User: The target is the acyl-CoA thioester hydrolase YbgC from Bacillota: MFLKPYIRTAYYYETDQMAIIHHSNYIRWMEEARLDLLNQIGLNYRSIEQANLLIPVLSVSCNYQTLVHYDDTIVIETELEQFNGLRFTLSYKIYSKDRTILHATGSSSHCFLDKNFKPVRLKKDYPVIYQTLLELQNNSIQN
The starting design is a 64-residue minibinder: GNPPLRRVLTPEDLLEIMRNINEEGGYSKDDVEYFVEFFQDVLPDLEFSLEEIDGEYYIGVRPR

Predicted starting complex, target first:
Amino acid sequence: MFLKPYIRTAYYYETDQMAIIHHSNYIRWMEEARLDLLNQIGLNYRSIEQANLLIPVLSVSCNYQTLVHYDDTIVIETELEQFNGLRFTLSYKIYSKDRTILHATGSSSHCFLDKNFKPVRLKKDYPVIYQTLLELQNNSIQN
Amino acid sequence: GNPPLRRVLTPEDLLEIMRNINEEGGYSKDDVEYFVEFFQDVLPDLEFSLEEIDGEYYIGVRPR
């Protein structure tokens, strides 16, 4: 399975008072990258909504290494670190355009609920989603 | 946006979900075993167990 990194520009409205990107925006960028990853594997927003599935956020973390300025292009590599059928964890690496500078690393954790806020038997009731995540975990990301 | 992917669940939200399952009742042993596995995974600082009272199954919880 081949996945593309998420690429975007850091915008002026995302800065603090001094043209440096405010730290809270890195979390928003990770959300964008997570959505992009899910779209690439067939778990797009519309499919999740139509299945009456919720994938809430349990935790998010971010460690800052080098600053991002507005008009910088960033590249976000997102990897599935763990999937145990109940919960999955993603890792994020936020790079400069040429990937020579690491700006930040992050992680997030997610579970599955139905529309009634009950734990979902993913393997039993959503077997295609379950298998997709299993295959993503078992396969290396190539570029 | 994408509302299904934005909801934050806190430990207190997770415990409320557990309590709602117990209040509803009527779940099979197999269902409750699955719920125990779920809550143990998402709340590792607590200890969850299958409880049986008068032939009905519930989720027990205690400090580790």
Where does it sit?

Reply: The binder's N-terminal loop runs along target I55 and V57, hydrogen bonding backbone to backbone. Its first helix meets target F117, K118 and P119. Its second helix covers a largely nonpolar patch, including target L58, L86, C111 and P119, bordered by R87 and R121. All structures and outcomes here are computed, and none has been checked by experiment.

User: What does D41E do in the binder's second helix?

Reply: D41E is predicted to boost binding. The aspartate already hydrogen bonds to target N84, touches L86 and forms a salt bridge with R87. Glutamate keeps all this and also lies against R87, so its extra methylene probably improves the fit. This variant becomes the running best.

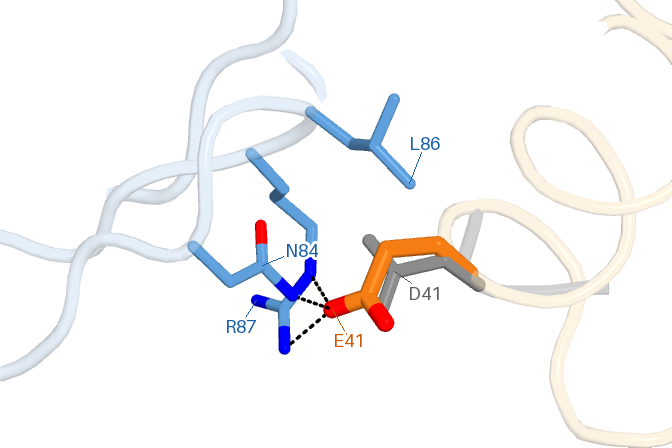
D41E beside target N84, L86 and R87, with the old side chain gray, the new one orange and target residues blue. Throughout, dashed lines are the polar contacts of just the one model drawn; the text counts only contacts that most of the models share.

User: What about N2D+P4Y+R6K in the N-terminal loop?

Reply: Predicted binding stays about the same. Binder D2 gains a hydrogen bond to target Y45, Y4 keeps the backbone bond to target I55, and K6 preserves the salt bridge with target E31. Position 4 loses target I48, and binder L5 loses target L38. The edits are not kept.

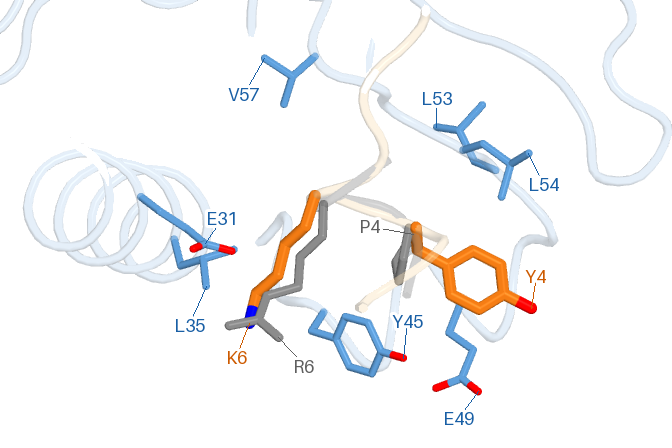
P4Y and R6K near target E31, Y45, E49 and L54.

User: And L9I+Y27F+Y34W?

Reply: This variant is expected to be a weaker binder than the running best. In the binder's loops, position 9 loses target L113 and position 27 loses its hydrogen bond to target K118. In the second helix, W34 lacks the tyrosine's bond to the backbone of target V120. The edits come together, so none can be blamed individually.

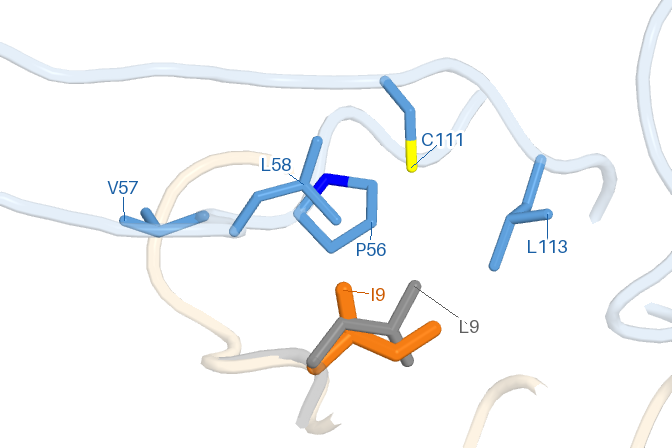
L9I among target P56, V57, L58 and L113.

User: How does P4E fare?

Reply: It is expected to bind about as well as the running best, which stays. Glutamate keeps the contact with target L54 and the backbone bond to I55, but gives up the proline's contacts with target Y45, I48 and E49. Those appear dispensable in this setting.

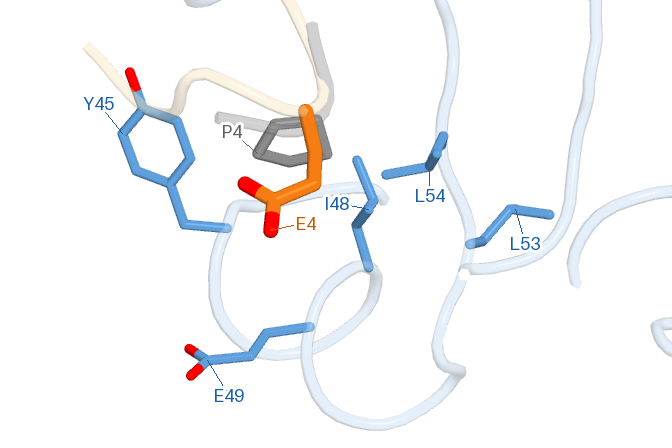
P4E near target Y45, I48, E49 and L54.

User: What happens with E41Y?

Reply: E41Y is predicted to diminish binding. Tyrosine rests against target N84 and L86 and has a backbone hydrogen bond with R87, but the salt bridge to R87 and the hydrogen bond to N84 disappear. A neutral ring seems a poor substitute for a carboxylate beside this arginine.

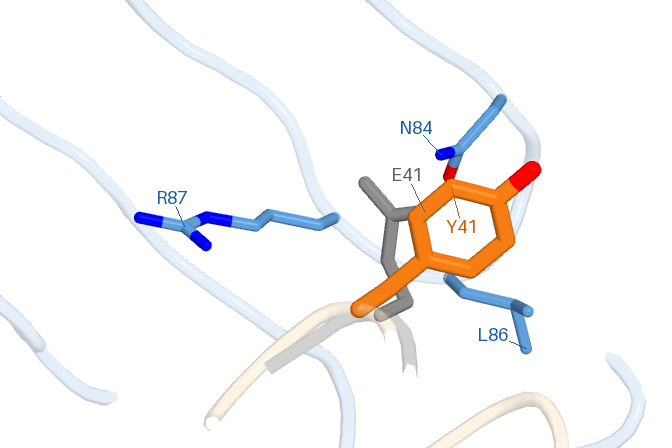
E41Y with target N84, L86 and R87.

User: What about R6T+Y34M+F38I?

Reply: The expected result is a much weaker binder. Binder T6 loses the salt bridge to target E31, M34 leaves target V120 and R121, and I38 trades target C111, L113 and P119 for L58 and R87. The whole binder shifts, and this variant alone cannot show which edit matters most.

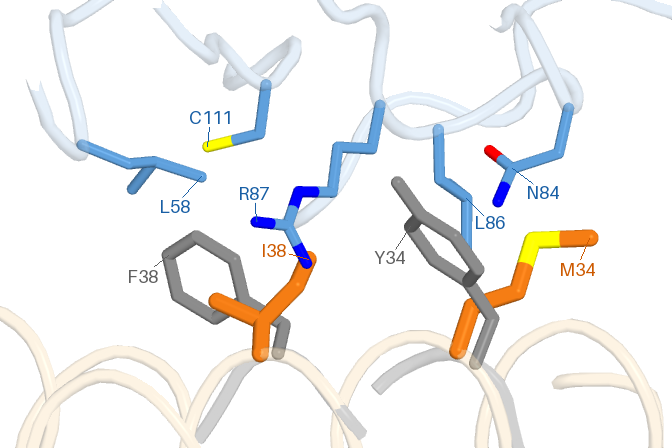
Y34M and F38I near target L58, N84, L86 and R87, with the old binder laid onto the new pose.

User: And F38I alone?

Reply: F38I is predicted to diminish binding sharply. From the second helix, phenylalanine reaches target C111, L113 and P119, whereas the shorter, branched isoleucine meets only L58. This edit suffices for a large loss, probably because it leaves the ring's nonpolar site unfilled.

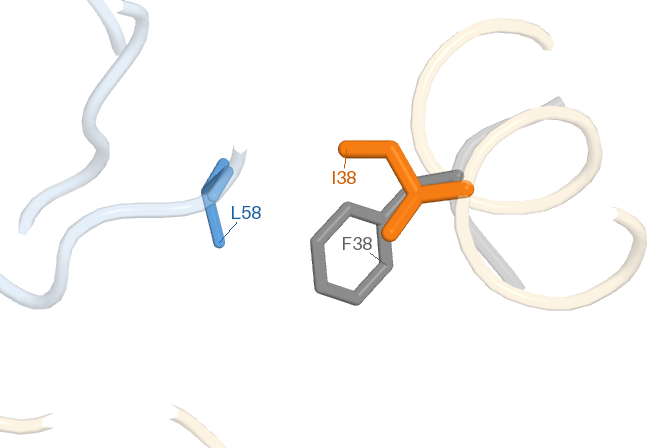
F38I beside target L58, with the old binder overlaid on the new pose.

User: What does F38I+E41Y+V42M give?

Reply: It is expected to be a far weaker binder. The variant cannot be placed reliably on the target, so its contacts cannot be described. F38I and E41Y are each unfavorable alone, which fits the result, while the effect of V42M remains unknown.

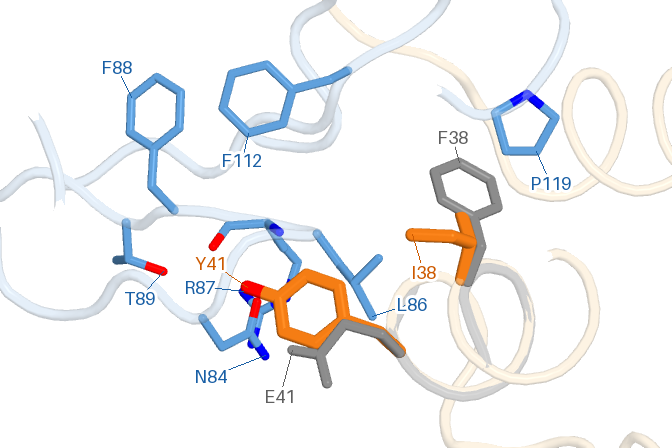
E41Y and F38I near target N84, L86, R87 and P119, with the variant laid onto the earlier design's pose.

User: How about F39L, also in the second helix?

Reply: F39L leaves predicted binding essentially unchanged. Binder F39 only grazes target P119, and leucine makes no lasting contact with the target. Despite some contact changes elsewhere, this ring seems to contribute little. The running best still carries only D41E.

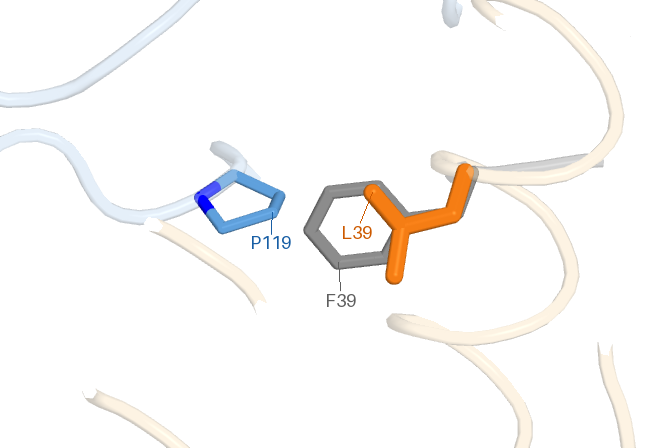
F39L near target P119.

User: What about F38L?

Reply: This edit is predicted to diminish binding greatly. Leucine keeps target P119 and picks up L86, but loses C111 and L113. In the binder's first helix, I17 also loses target F117 and I21 loses target K118. Hydrophobicity alone appears insufficient at position 38, where the ring's reach and flat shape probably matter.

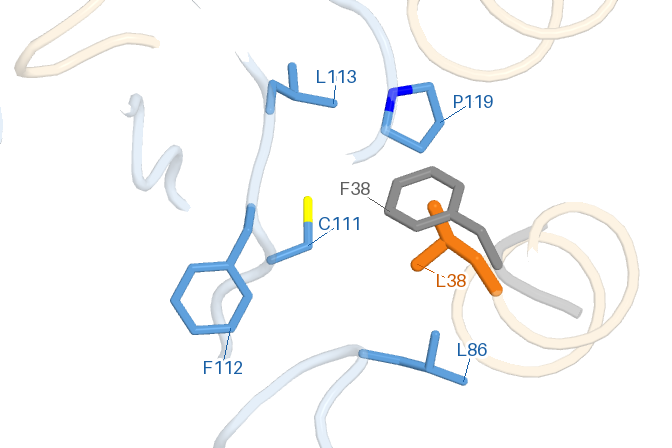
F38L among target L86, C111, L113 and P119.

User: And E37L, next to it?

Reply: Neither a stronger nor a weaker binder is expected. Glutamate lies against target L86, while leucine only brushes it, and binder F38 gains a contact there. A nonpolar side chain at position 37 brings no evident benefit, and the edit is dropped.

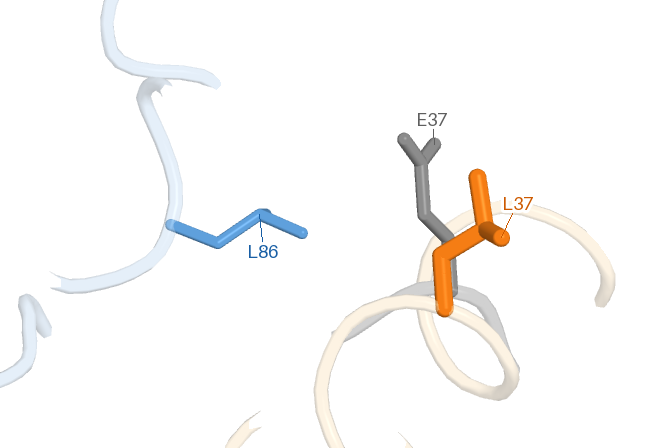
E37L beside target L86.

User: What does R6N+F38L+V42I do?

Reply: The combination is predicted to diminish binding severely. Binder N6 replaces the salt bridge with hydrogen bonds to target E31 and Y45. Binder L38 again misses target C111 and L113, and although I42 now touches C111, that apparently cannot make up for the missing ring.

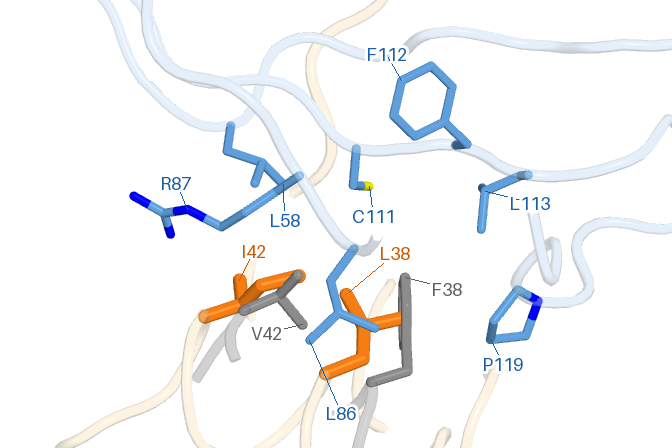
F38L and V42I with target L58, L86, C111, L113 and P119.

User: What about L14Y in the first helix?

Reply: L14Y is expected to make a weaker binder. Leucine hardly reaches target L58, whereas tyrosine contacts both L58 and C111. However, binder L9 loses its backbone bond to target V57 and its contacts with L58 and L113. The larger side chain may gain its place by crowding out the loop.

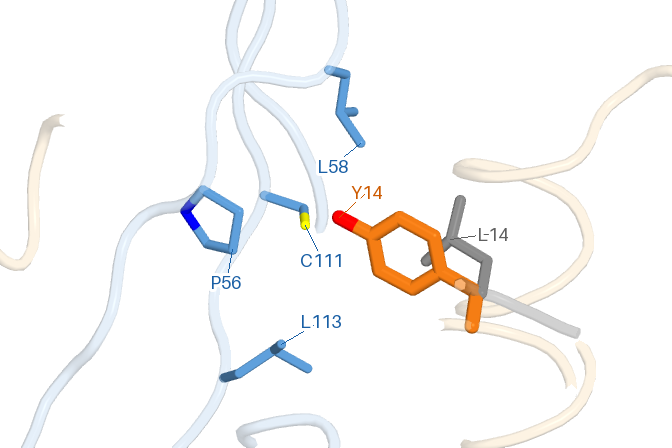
L14Y near target P56, L58, C111 and L113.

User: How does E41I compare?

Reply: It is predicted to diminish binding. Isoleucine still touches target L86 and R87 and has a backbone hydrogen bond with R87, but loses the salt bridge and the bond to N84. Together with E41Y, this suggests that the position needs its acidic group.

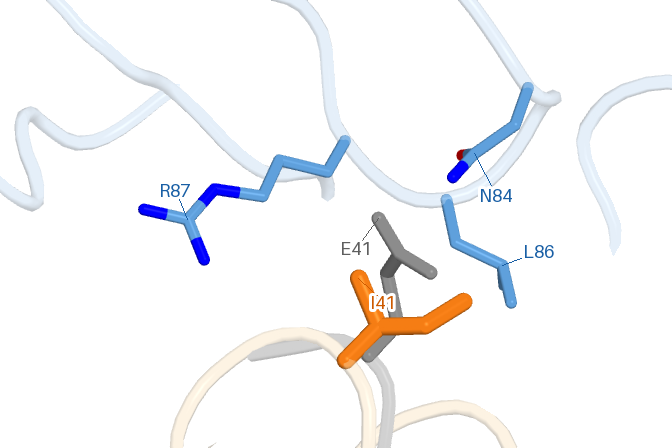
E41I beside target N84, L86 and R87.

User: And Y34F?

Reply: With Y34F, the design is expected to be a stronger binder. Removing the hydroxyl costs the hydrogen bond to the backbone of target V120, yet the ring keeps L86, V120 and R121 and adds P119. Perhaps that bond does not repay the cost of taking the hydroxyl out of water. The running best is now D41E+Y34F.

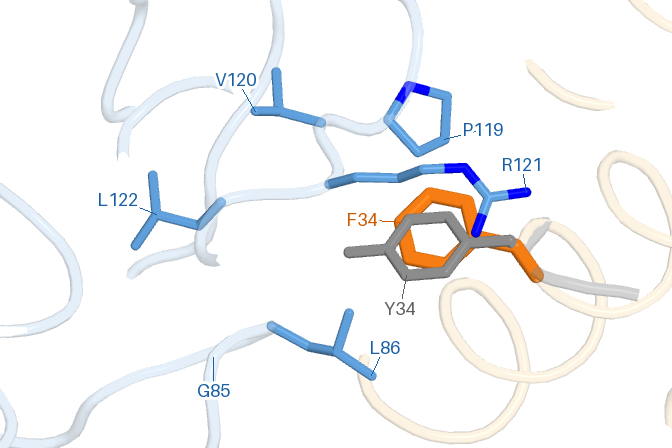
Y34F among target L86, P119, V120 and R121.

User: What happens with P4E+R7E+V8P?

Reply: Together they are predicted to boost binding. Binder E4 forms a salt bridge with target R34 and a hydrogen bond to Y45, despite lying near the like-charged target E31. Binder E7 loses the arginine's contacts with target V57 and F117, and P8, like the valine, only skims V57.

The loop appears to resettle: binder P3 bonds to the backbone of target I55, G1 bonds to target E49, and R6 loses its salt bridge. P4E alone is neutral in an earlier design, so no single edit can take the credit. All three join the running best.

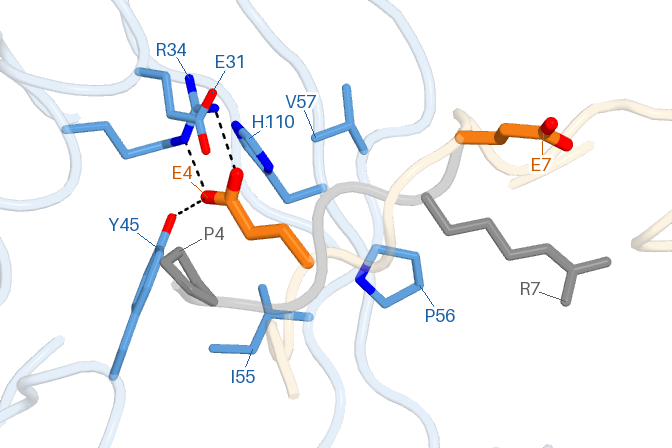
P4E and R7E near target E31, R34, Y45 and V57, with the old binder laid onto the new pose.

User: What about D31N in the second helix?

Reply: No appreciable change in binding is predicted. The aspartate's salt bridge with target R121 becomes a hydrogen bond from asparagine, so a neutral polar partner seems adequate here. The running best keeps D31.

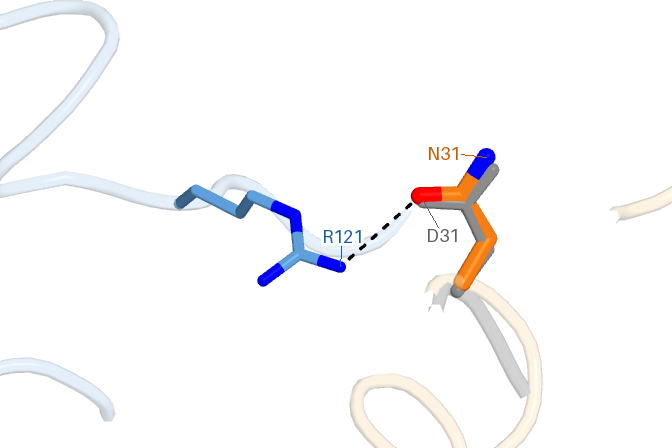
D31N beside target R121.

User: And F38L on this running best?

Reply: A weaker binder is expected here too. Leucine gives up target C111, L113 and P119 for L58, and the binder shifts. Its first helix gains contacts with target F117 and L113, but binder L9 loses its backbone bond to target V57. F38 stays.

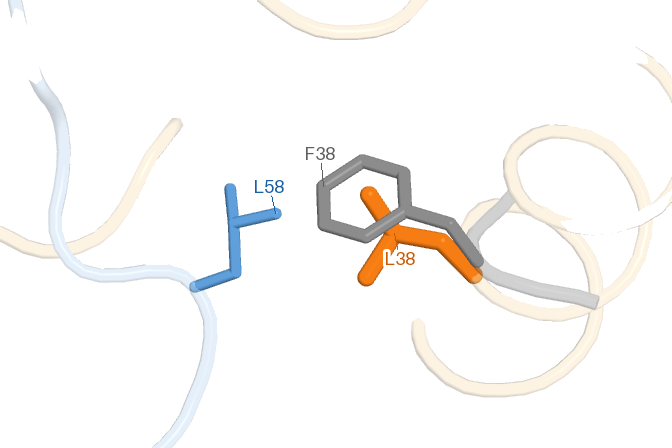
F38L near target L58, with the old binder overlaid on the new pose.

User: Which design is best overall?

Reply: The one carrying P4E+R7E+V8P+Y34F+D41E. It is expected to be a much stronger binder than the start, and its interface is predicted with confidence. Its sequence is: GNPELREPLTPEDLLEIMRNINEEGGYSKDDVEFFVEFFQEVLPDLEFSLEEIDGEYYIGVRPR

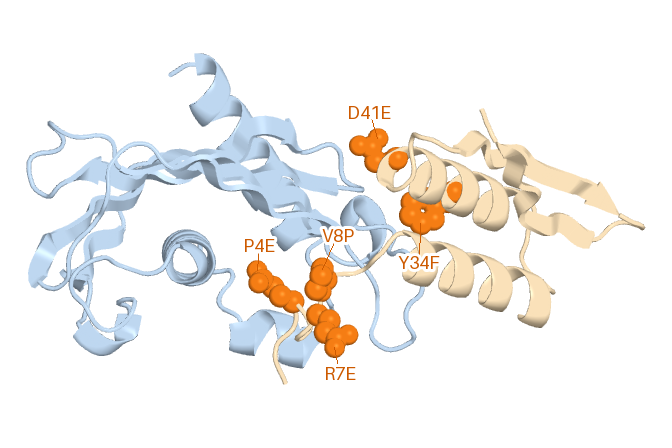
The final complex, with the target pale blue, the binder pale orange and side chains that differ from the start as orange spheres.

User: What does this target want from a binder?

Reply: The predictions favor a second helix with an aromatic center and polar edges. The clearest preference is phenylalanine at binder position 38, against target C111, L113 and P119. Phenylalanine also suits position 34, between target L86 and the P119 to R121 stretch. Position 41 favors an acid, glutamate over aspartate, facing target N84 and R87.

They also favor an N-terminal loop that keeps backbone bonds to target I55 and V57, with binder L9 against target P56 and L58. Binder E4, E7 and P8 are supported only as a set, in which E4 pairs with target R34. Binder positions 31, 37 and 39 tolerate the substitutions tried.

The changes to avoid, by these predictions, are smaller aliphatic side chains at binder position 38, uncharged hydrophobic ones at 41, and a bulky ring at 14, where new contacts seem to come at the loop's expense.